Biochemist: How does a nanobody hold a surface where greasy patches lie right beside a cluster of positive charges? Oily side chains suit the first and acids suit the second, but each can be wasted, or do harm, in the wrong place. The target is the T9SS type A sorting domain-containing protein from Candidatus Lokiarchaeota archaeon, possibly one domain of a longer chain.
Target sequence: MASYNNFIIEAPFAKSTTFRLRQNYPNPFSKSGRQGTAITKIHFDLSRTDDAVLKIYNVLRQEISTLAQGKYQPGRHEIGFEAANLPADVYPYVLRIGDRVLTKKMLVVD
Starting nanobody, 120 residues: EVQLVESGGGLVQAGGSLRLSCAASGFTVSDYDMYWYRQAPGKEREWVAAILTDGSAYYADSVKGRFTISRDNSKNTVYLQMNSLKPEDTAVYYCNVDVPIGDDETEDYWGQGTQVTVSS

The predicted pose of the binder on its target:
């Protein structure tokens, strides 16, 4: 009879009263998928129900995509993004929750 | 307090080389991804190079093969070695990092920039 071990890691920020935008994973990620997945995951955390807008831009501040927009419940939210047809570059992603703005950068590589 | 101070810019002839330094304080350079950007007159700031926490380095297509990003953890400094310089490399060069500021937020920090001018 097989047994297994699970690791349950409590997220330290889950005990926080603040909002959080997490670094995308994987980062960097390949637009072609040849060196792994062509999809990256972005997580953000809410401590209460609020309106959230998550957008990706290029370095010219042009909007590439809106990944999330609407009212979200408390907890961690996961959004996937595929960078097919984007040049290798740095792409800021910006989470707006009310008047709060949180920014991170993703690195797309060949 | 987080600070980034770039140095090493100057006037150089096309084909020449320069080494830029980004001296950091208020954080350890190996703990965060570090970036170089540049801004030419009349243009938007553009990404040049990145060095990630695991030491891997990445470059914009326009500089690949000519520029090398590195770091020296004992001096808490990131470098950009620029070889085979071209007039289109003329710009103010900035180093950049995102560092936690407490309160579950990060702050985007930039140095003052260092001017690189490449004459034809």
């Amino acid at each position: 009879m097989a047994s297994y071990n699970n690791f349950i890691i409590e997220a330290p920020f889950a005990k926080s009263t603040t909002f959080r935008l997490r670094q995308n994973y994987p980062n960097p990620f390949s637009k072609s998928g040849r060196q792994g997945t062509a999809i990256t995951k972005i997580h953000f955390d809410l401590s209460r129900t609020d309106d959230a807008v998550l957008k990706i831009y290029n370095v010219l501040r042009q909007e590439i995509s809106t990944l999330a927009q609407g009212k979200y419940q408390p907890g961690r939210h996961e959004i996937g993004f595929e960078a097919a047809n984007l040049p290798a570059d740095v792409y800021p992603y910006v989470l707006r929750i009310g008047d709060r703005v949180l920014t991170k950068k993703m690195l797309v590589v060949d | 307090e987080v600070q980034l101070v770039e140095s090493g810019g100057g006037l150089v002839q096309a084909g020449g080389s320069l080494r830029l330094s980004c001296a950091a304080s208020g954080f350890t350079v190996s703990d965060y991804d570090m970036y170089w950007y540049r801004q030419a007159p009349g243009k938007e700031r553009e990404w040049v190079a990145a060095i990630l926490t695991d030491g891997s380095a990445y470059y914009a297509d326009s500089v690949k093969g000519r520029f090398t990003i590195s770091r020296d953890n004992s001096k808490n400094t990131v470098y950009l070695q620029m070889n085979s310089l071209k007039p289109e490399d003329t710009a103010v060069y900035y180093c950049n990092v995102d560092v936690p500021i407490g309160d579950d937020e990060t702050e985007d920090y930039w140095g003052q920039g260092t001017q690189v001018t490449v004459s034809s």

Structural biologist: I number each chain sequentially as shown. Every structure and binding outcome we discuss is computed, and none has been measured. On the target, strand residues Val90, Val101, Leu102 and Leu107 offer greasy surface, while Arg100, Lys104 and Lys105 bring positive charge. Loops carrying Phe19, Pro28 and Val59 lie around them.

Biochemist: Start with Y35V/N96D. Tyr35 is in CDR1 and Asn96 is at the start of CDR3, so an aromatic ring becomes a small aliphatic group and a neutral amide becomes an acid. Would this candidate be preferred over the starting design?

Structural biologist: No, the starting design is predicted to bind better, so it stays. Neither version gives a dependable modelled arrangement, so no contacts explain the result. Losing the broad Tyr ring may hurt, but the two mutations came together and can't be judged separately.

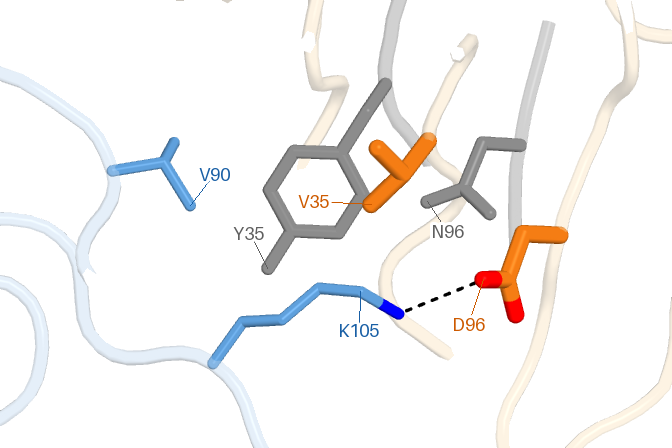
Close-up of Y35V/N96D, with the old side chains in gray, the new ones in orange, and the target's Val90 and Lys105 in blue. In every panel, a dashed line is a polar contact in that particular model; the discussion ignores those that don't recur across predictions.

Biochemist: True or false: N96K/D108N would cost the binder some of its binding? Both positions are in CDR3. One gains a positive charge and the other loses a negative one.

Structural biologist: True, binding is predicted to be lost, and the starting design is kept. The contacts are again too uncertain to read. Both mutations make the binder more positive, which probably suits a lysine- and arginine-rich surface poorly, though the pair doesn't show which one matters more.

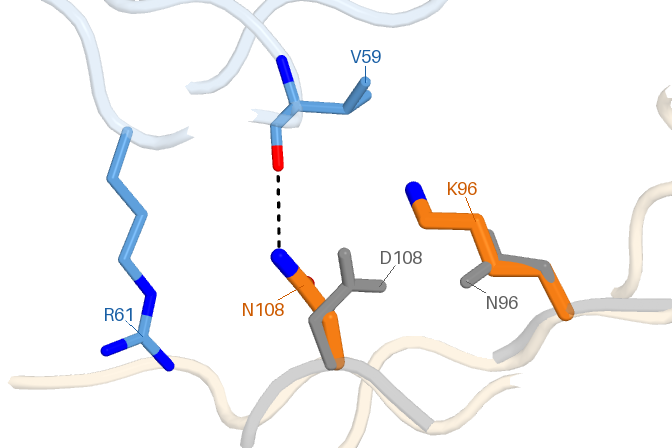
Close-up of N96K/D108N, with the old binder laid onto the new pose and the target's Val59 and Arg61 shown.

Biochemist: Now Y58S, in CDR2, which trades a large aromatic side chain for a tiny polar one. Is it likely to gain or lose affinity?

Structural biologist: It is likely to lose affinity, by prediction, so Tyr58 remains. No reliable contacts are available for either version. The simplest inference is that serine is too small to replace the greasy surface of the ring.

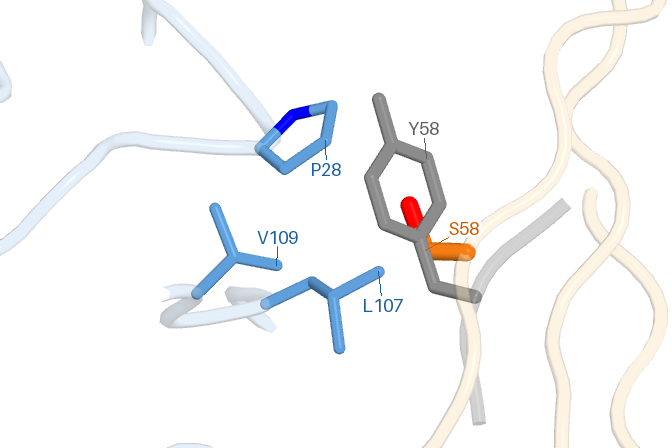
Close-up of Y58S beside the target's Pro28, Leu107 and Val109.

Biochemist: Compare A50R with the best design so far. Ala50 is also in CDR2, and arginine is much longer and positively charged. Which binds more tightly?

Structural biologist: The best design so far does, according to the predictions, and Ala50 stays. With no trustworthy contacts on either side, the cause is open. Arginine's bulk, its charge, or both may be unwelcome here.

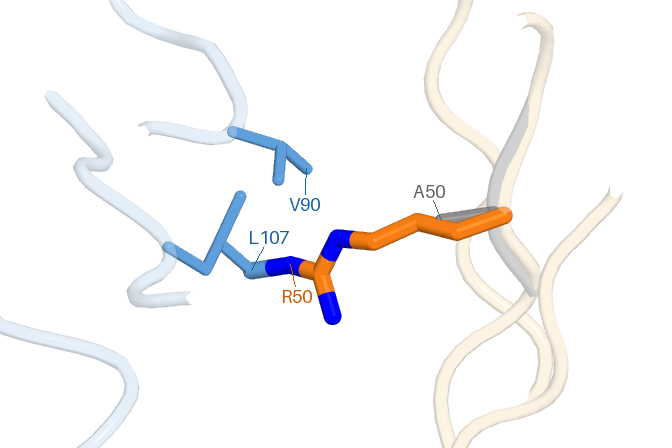
Close-up of A50R, with the old binder laid onto the new pose and the target's Val90 and Leu107 shown.

Biochemist: How would Y35D change engagement? It returns to the CDR1 tyrosine, this time alone, and puts a short acid there.

Structural biologist: It is predicted to weaken engagement, so Tyr35 stays. The modelled contacts are still unreliable. An acid might seem attractive near so many positive charges, but aspartate lacks the tyrosine's aromatic surface, and its charge doesn't appear to make up for that.

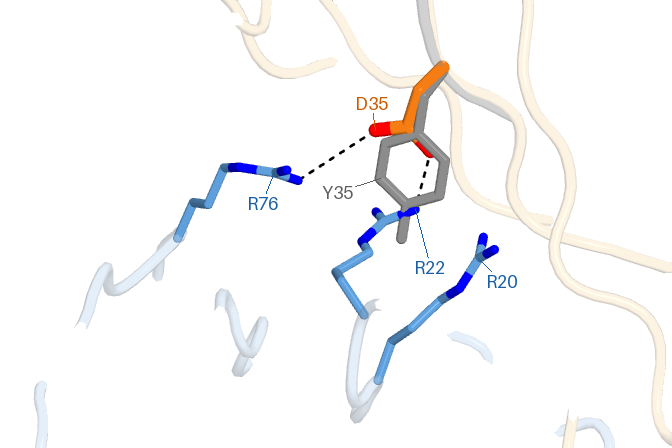
Close-up of Y35D with the target's Arg20, Arg22 and Arg76, the old binder laid onto the new pose.

Biochemist: Take N96E, at the start of CDR3, where a neutral side chain becomes a longer, negative one. Would it be preferred over the best design so far?

Structural biologist: Yes, it is predicted to bind better, and Glu96 is carried forward. Asn96 had no dependable contact, whereas Glu96 forms a modelled salt bridge with the target's Lys105. Opposite charges are the likely reason. The earlier aspartate at this position came with Y35V, so it was never a clean test of an acid here.

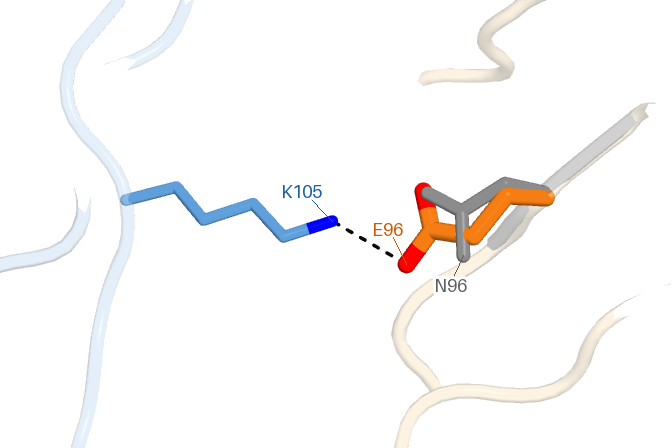
Close-up of N96E and the target's Lys105, with the old binder laid onto the new pose.

Biochemist: True or false: D98Y/I101Y would cost the binder some of its binding? This puts two tyrosines into CDR3, replacing an acid and an aliphatic residue.

Structural biologist: True, a loss is predicted, and both original residues stay. Before the change, Asp98 lies against Lys105 and forms a salt bridge with it, while Ile101 has no steady contact. The candidate has no reliable arrangement. Tyrosine can't replace Asp98's negative charge, which probably contributes, but I101Y was never tested separately.

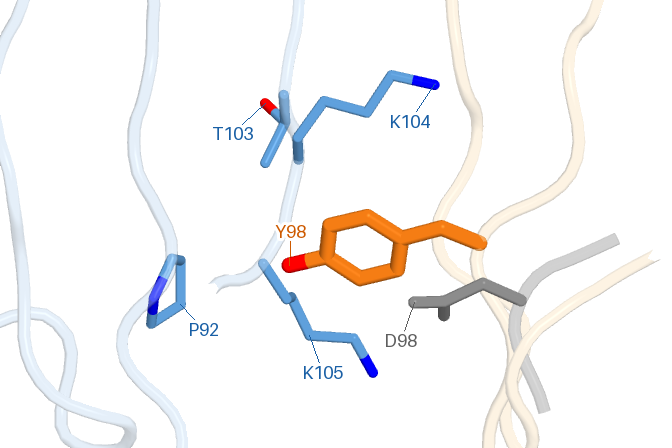
Close-up of D98Y near the target's Pro92, Thr103, Lys104 and Lys105.

Biochemist: Assess Y58E, which places a negative charge at the CDR2 tyrosine. Gain or loss?

Structural biologist: A large loss of affinity is predicted, so Tyr58 stays. Its ring now has a readable role: it rests against the target's Pro28, Leu107 and Val109. Glutamate has no dependable contacts there. A charged side chain is probably a poor match for that greasy patch, just as serine may have been too small for it.

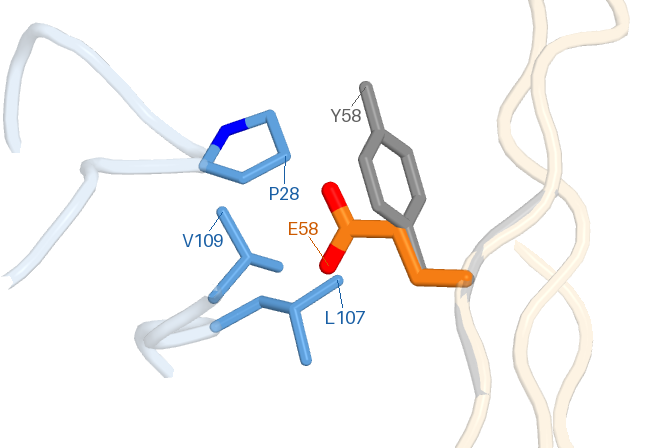
Close-up of Y58E with the target's Pro28, Leu107 and Val109, the variant laid onto the earlier design's pose.

Biochemist: Compare G102D/D104F with the best design so far. Within CDR3, one position gains an acid and the other exchanges an acid for an aromatic ring. Which binds more tightly?

Structural biologist: Neither; the predictions put them about level, and the mutations are not adopted. Asp104 had contacted Arg20 and formed a salt bridge with it. Phe104 instead lies against Phe19 and Arg100, and the binder's Tyr37 gains a hydrogen bond to Lys105. Asp102 finds no steady partner. The new contacts may offset the lost salt bridge.

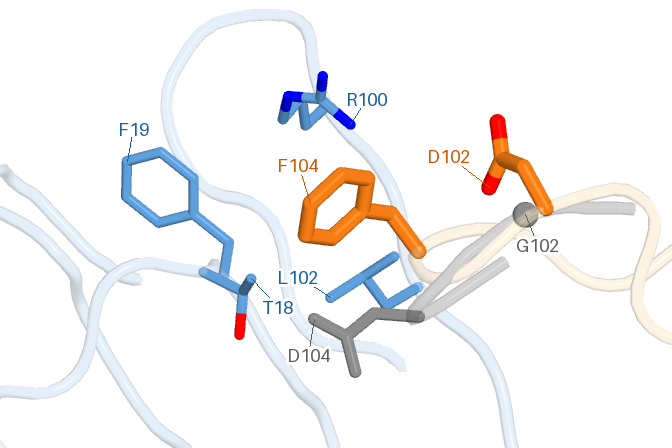
Close-up of G102D/D104F near the target's Thr18, Phe19, Arg100 and Leu102, with the old binder laid onto the new pose.

Biochemist: How would E105D change engagement? It shortens a CDR3 acid without changing its charge.

Structural biologist: It is predicted to leave engagement about unchanged, so Glu105 stays. Glu105 makes only slight contact with Leu102, while Asp105 sits against it more fully. With the same charge and a similar neighbor, a small effect is unsurprising.

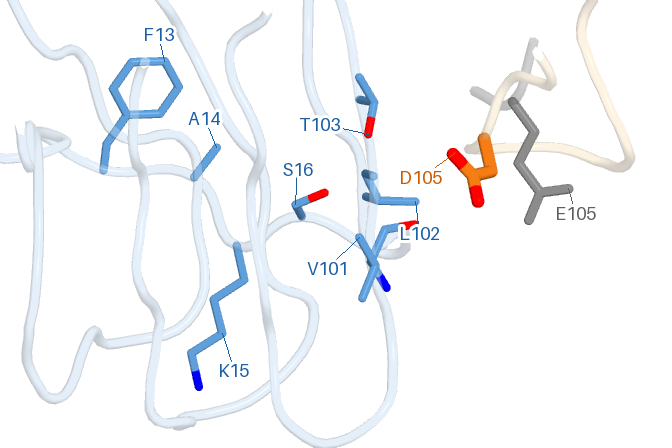
Close-up of E105D near the target's Phe13, Ala14, Lys15, Ser16, Val101, Leu102 and Thr103.

Biochemist: Would P100D be preferred over the best design so far? It replaces a rigid, uncharged CDR3 residue with an acid.

Structural biologist: Yes, better binding is predicted, and Asp100 is carried forward. Neither Pro100 nor Asp100 has a steady target contact. The visible gain is nearby, where Glu105 now forms a salt bridge with Arg100. Replacing proline may let the loop settle differently, but the contacts don't prove that.

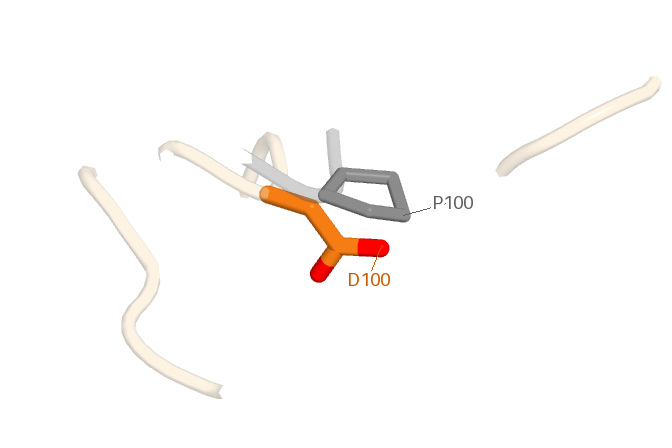
Close-up of P100D, with no target residue close enough to be drawn.

Biochemist: True or false: D104Q would cost the binder some binding? It keeps a polar CDR3 side chain but removes the negative charge.

Structural biologist: False; binding is predicted to hold at about the same level, and Asp104 stays. Asp104 lies against Arg20. Gln104 does too, and adds a hydrogen bond to it. That polar contact may make up for the missing charge.

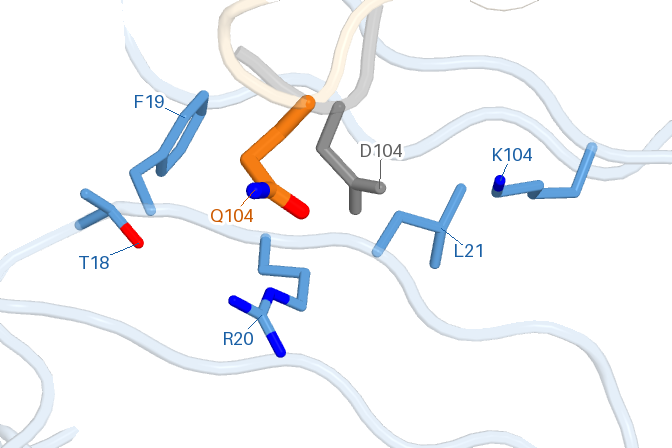
Close-up of D104Q near the target's Thr18, Phe19, Arg20, Leu21 and Lys104.

Biochemist: Assess Y35P/D104Y. The CDR1 tyrosine becomes proline, while the CDR3 acid becomes tyrosine. Is affinity likely to rise or fall?

Structural biologist: It is likely to fall by a large margin, on these predictions, so neither mutation is kept. Tyr35 had been resting against Val90 and Lys105, and Asp104 against Arg20. The candidate has no reliable contacts at either position. Proline can't supply the lost aromatic surface, but the pair leaves the blame unassigned.

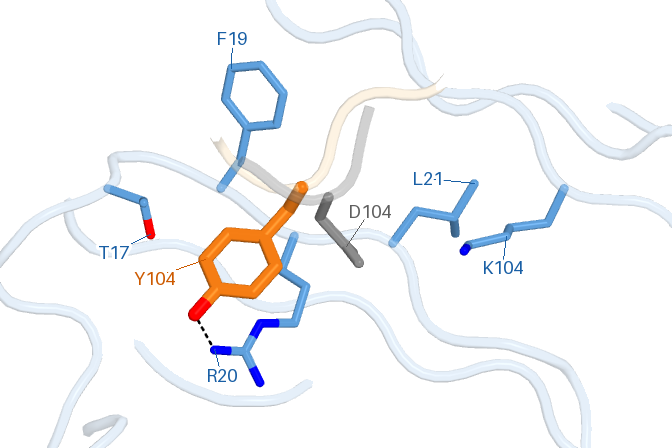
Close-up of D104Y near the target's Thr17, Phe19, Arg20, Leu21 and Lys104.

Biochemist: Compare E105Y with the best design so far. An acid in CDR3 becomes a large aromatic residue. Which binds more tightly?

Structural biologist: The E105Y candidate, by prediction, and Tyr105 is carried forward. This is despite losing Glu105's salt bridge with Arg100 and its packing on Leu102; Tyr105 only grazes Val101 and Leu102. The whole pose shifts, though. Asp100 now pairs with Lys104, and Asp104 leaves Arg20 to form a salt bridge with Arg100. Tyr58 loses its contact with Val109. The rearranged acids probably matter more than the new ring's own contacts.

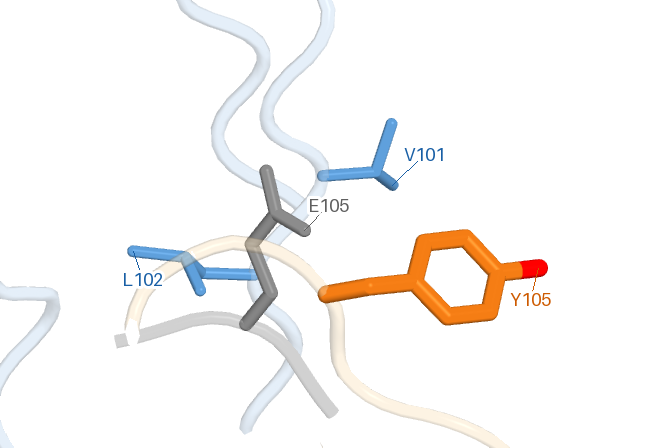
Close-up of E105Y near the target's Val101 and Leu102, with the old binder laid onto the new pose.

Biochemist: How would Y35G change engagement? It removes the whole side chain from the CDR1 tyrosine.

Structural biologist: It is predicted to weaken engagement greatly, so Tyr35 stays. Tyr35 contacts Val90 and Lys105, and Gly35 has no dependable replacement. With no other mutation involved, this supports the inference that the aromatic surface itself is valuable.

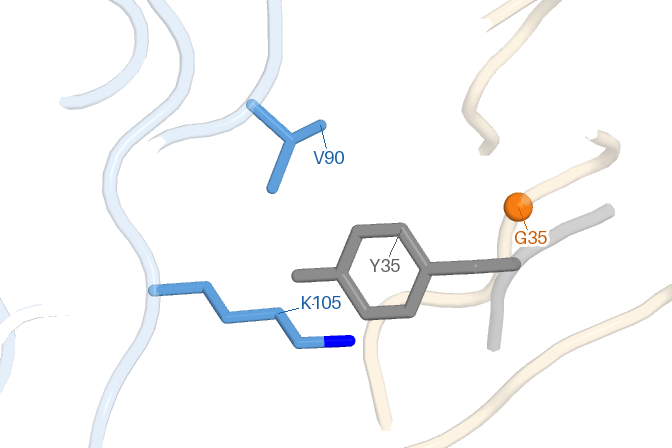
Close-up of Y35G beside the target's Val90 and Lys105.

Biochemist: Consider D104Q/E107I. Both CDR3 positions lose a negative charge, one to a polar side chain and the other to a greasy one. Would this candidate be preferred?

Structural biologist: Yes, it is predicted to bind better, and both mutations are carried forward. Gln104 loses Asp104's salt bridge with Arg100 but still lies against that residue and keeps the backbone hydrogen bond with Val101. Asp103 now forms a salt bridge with Arg100, as well as a hydrogen bond from its own backbone. That may compensate for the lost charge. Ile107, like Glu107, has no steady contact, so its share is unknown. D104Q made little difference earlier, but in a different pose.

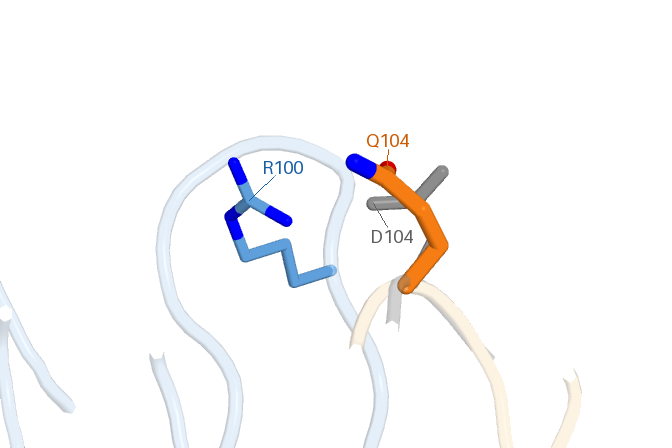
Close-up of D104Q beside the target's Arg100.

Biochemist: Which design stands as the overall best?

Structural biologist: The last one, carrying N96E/P100D/D104Q/E105Y/E107I. It is predicted to bind far better than the starting design, with a confident modelled interface.
Final nanobody: EVQLVESGGGLVQAGGSLRLSCAASGFTVSDYDMYWYRQAPGKEREWVAAILTDGSAYYADSVKGRFTISRDNSKNTVYLQMNSLKPEDTAVYYCEVDVDIGDQYTIDYWGQGTQVTVSS

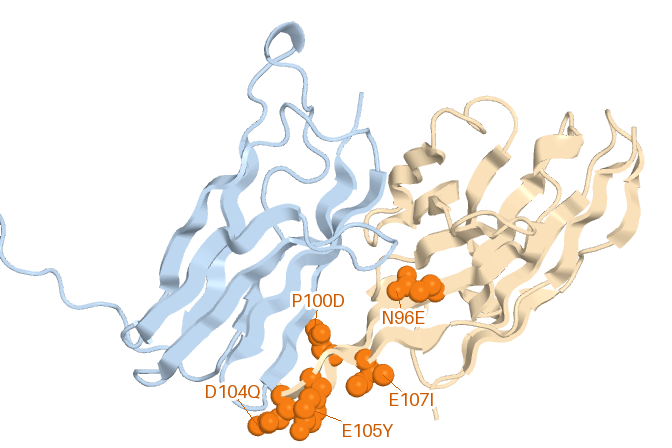
The whole final complex, with the target in pale blue, the binder in pale orange, and the side chains that differ from the start as orange spheres.

Biochemist: So what does this target want from a binder?

Structural biologist: The predictions favor greasy and aromatic surface from CDR1, CDR2 and the framework, with well-placed acids in CDR3. Keep Tyr35 against Val90 and Lys105: every replacement tried did worse, and aspartate and glycine failed on their own. Keep Tyr58 against Pro28 and Leu107, avoiding serine or glutamate. Keep Ala50 small beside Leu107. Trp47 also covers Asp89, Val90 and Leu107, though it was never varied.

Biochemist: And in CDR3?

Structural biologist: Glu96 and Asp98 both pair with Lys105, Asp100 with Lys104, and Asp103 with Arg100. Glu96 has the clearest support; the case against losing Asp98 is clouded by I101Y. Thr106 adds hydrogen bonds to Val101 and Thr103. Position 104 tolerates change, and glutamine serves well in the final pose. Tyrosine is favored at 105, perhaps through the rearrangement it brings. Avoid adding positive charge near the basic cluster, and don't assume that more acid always helps: what seems to count is an acid that reaches a lysine or arginine.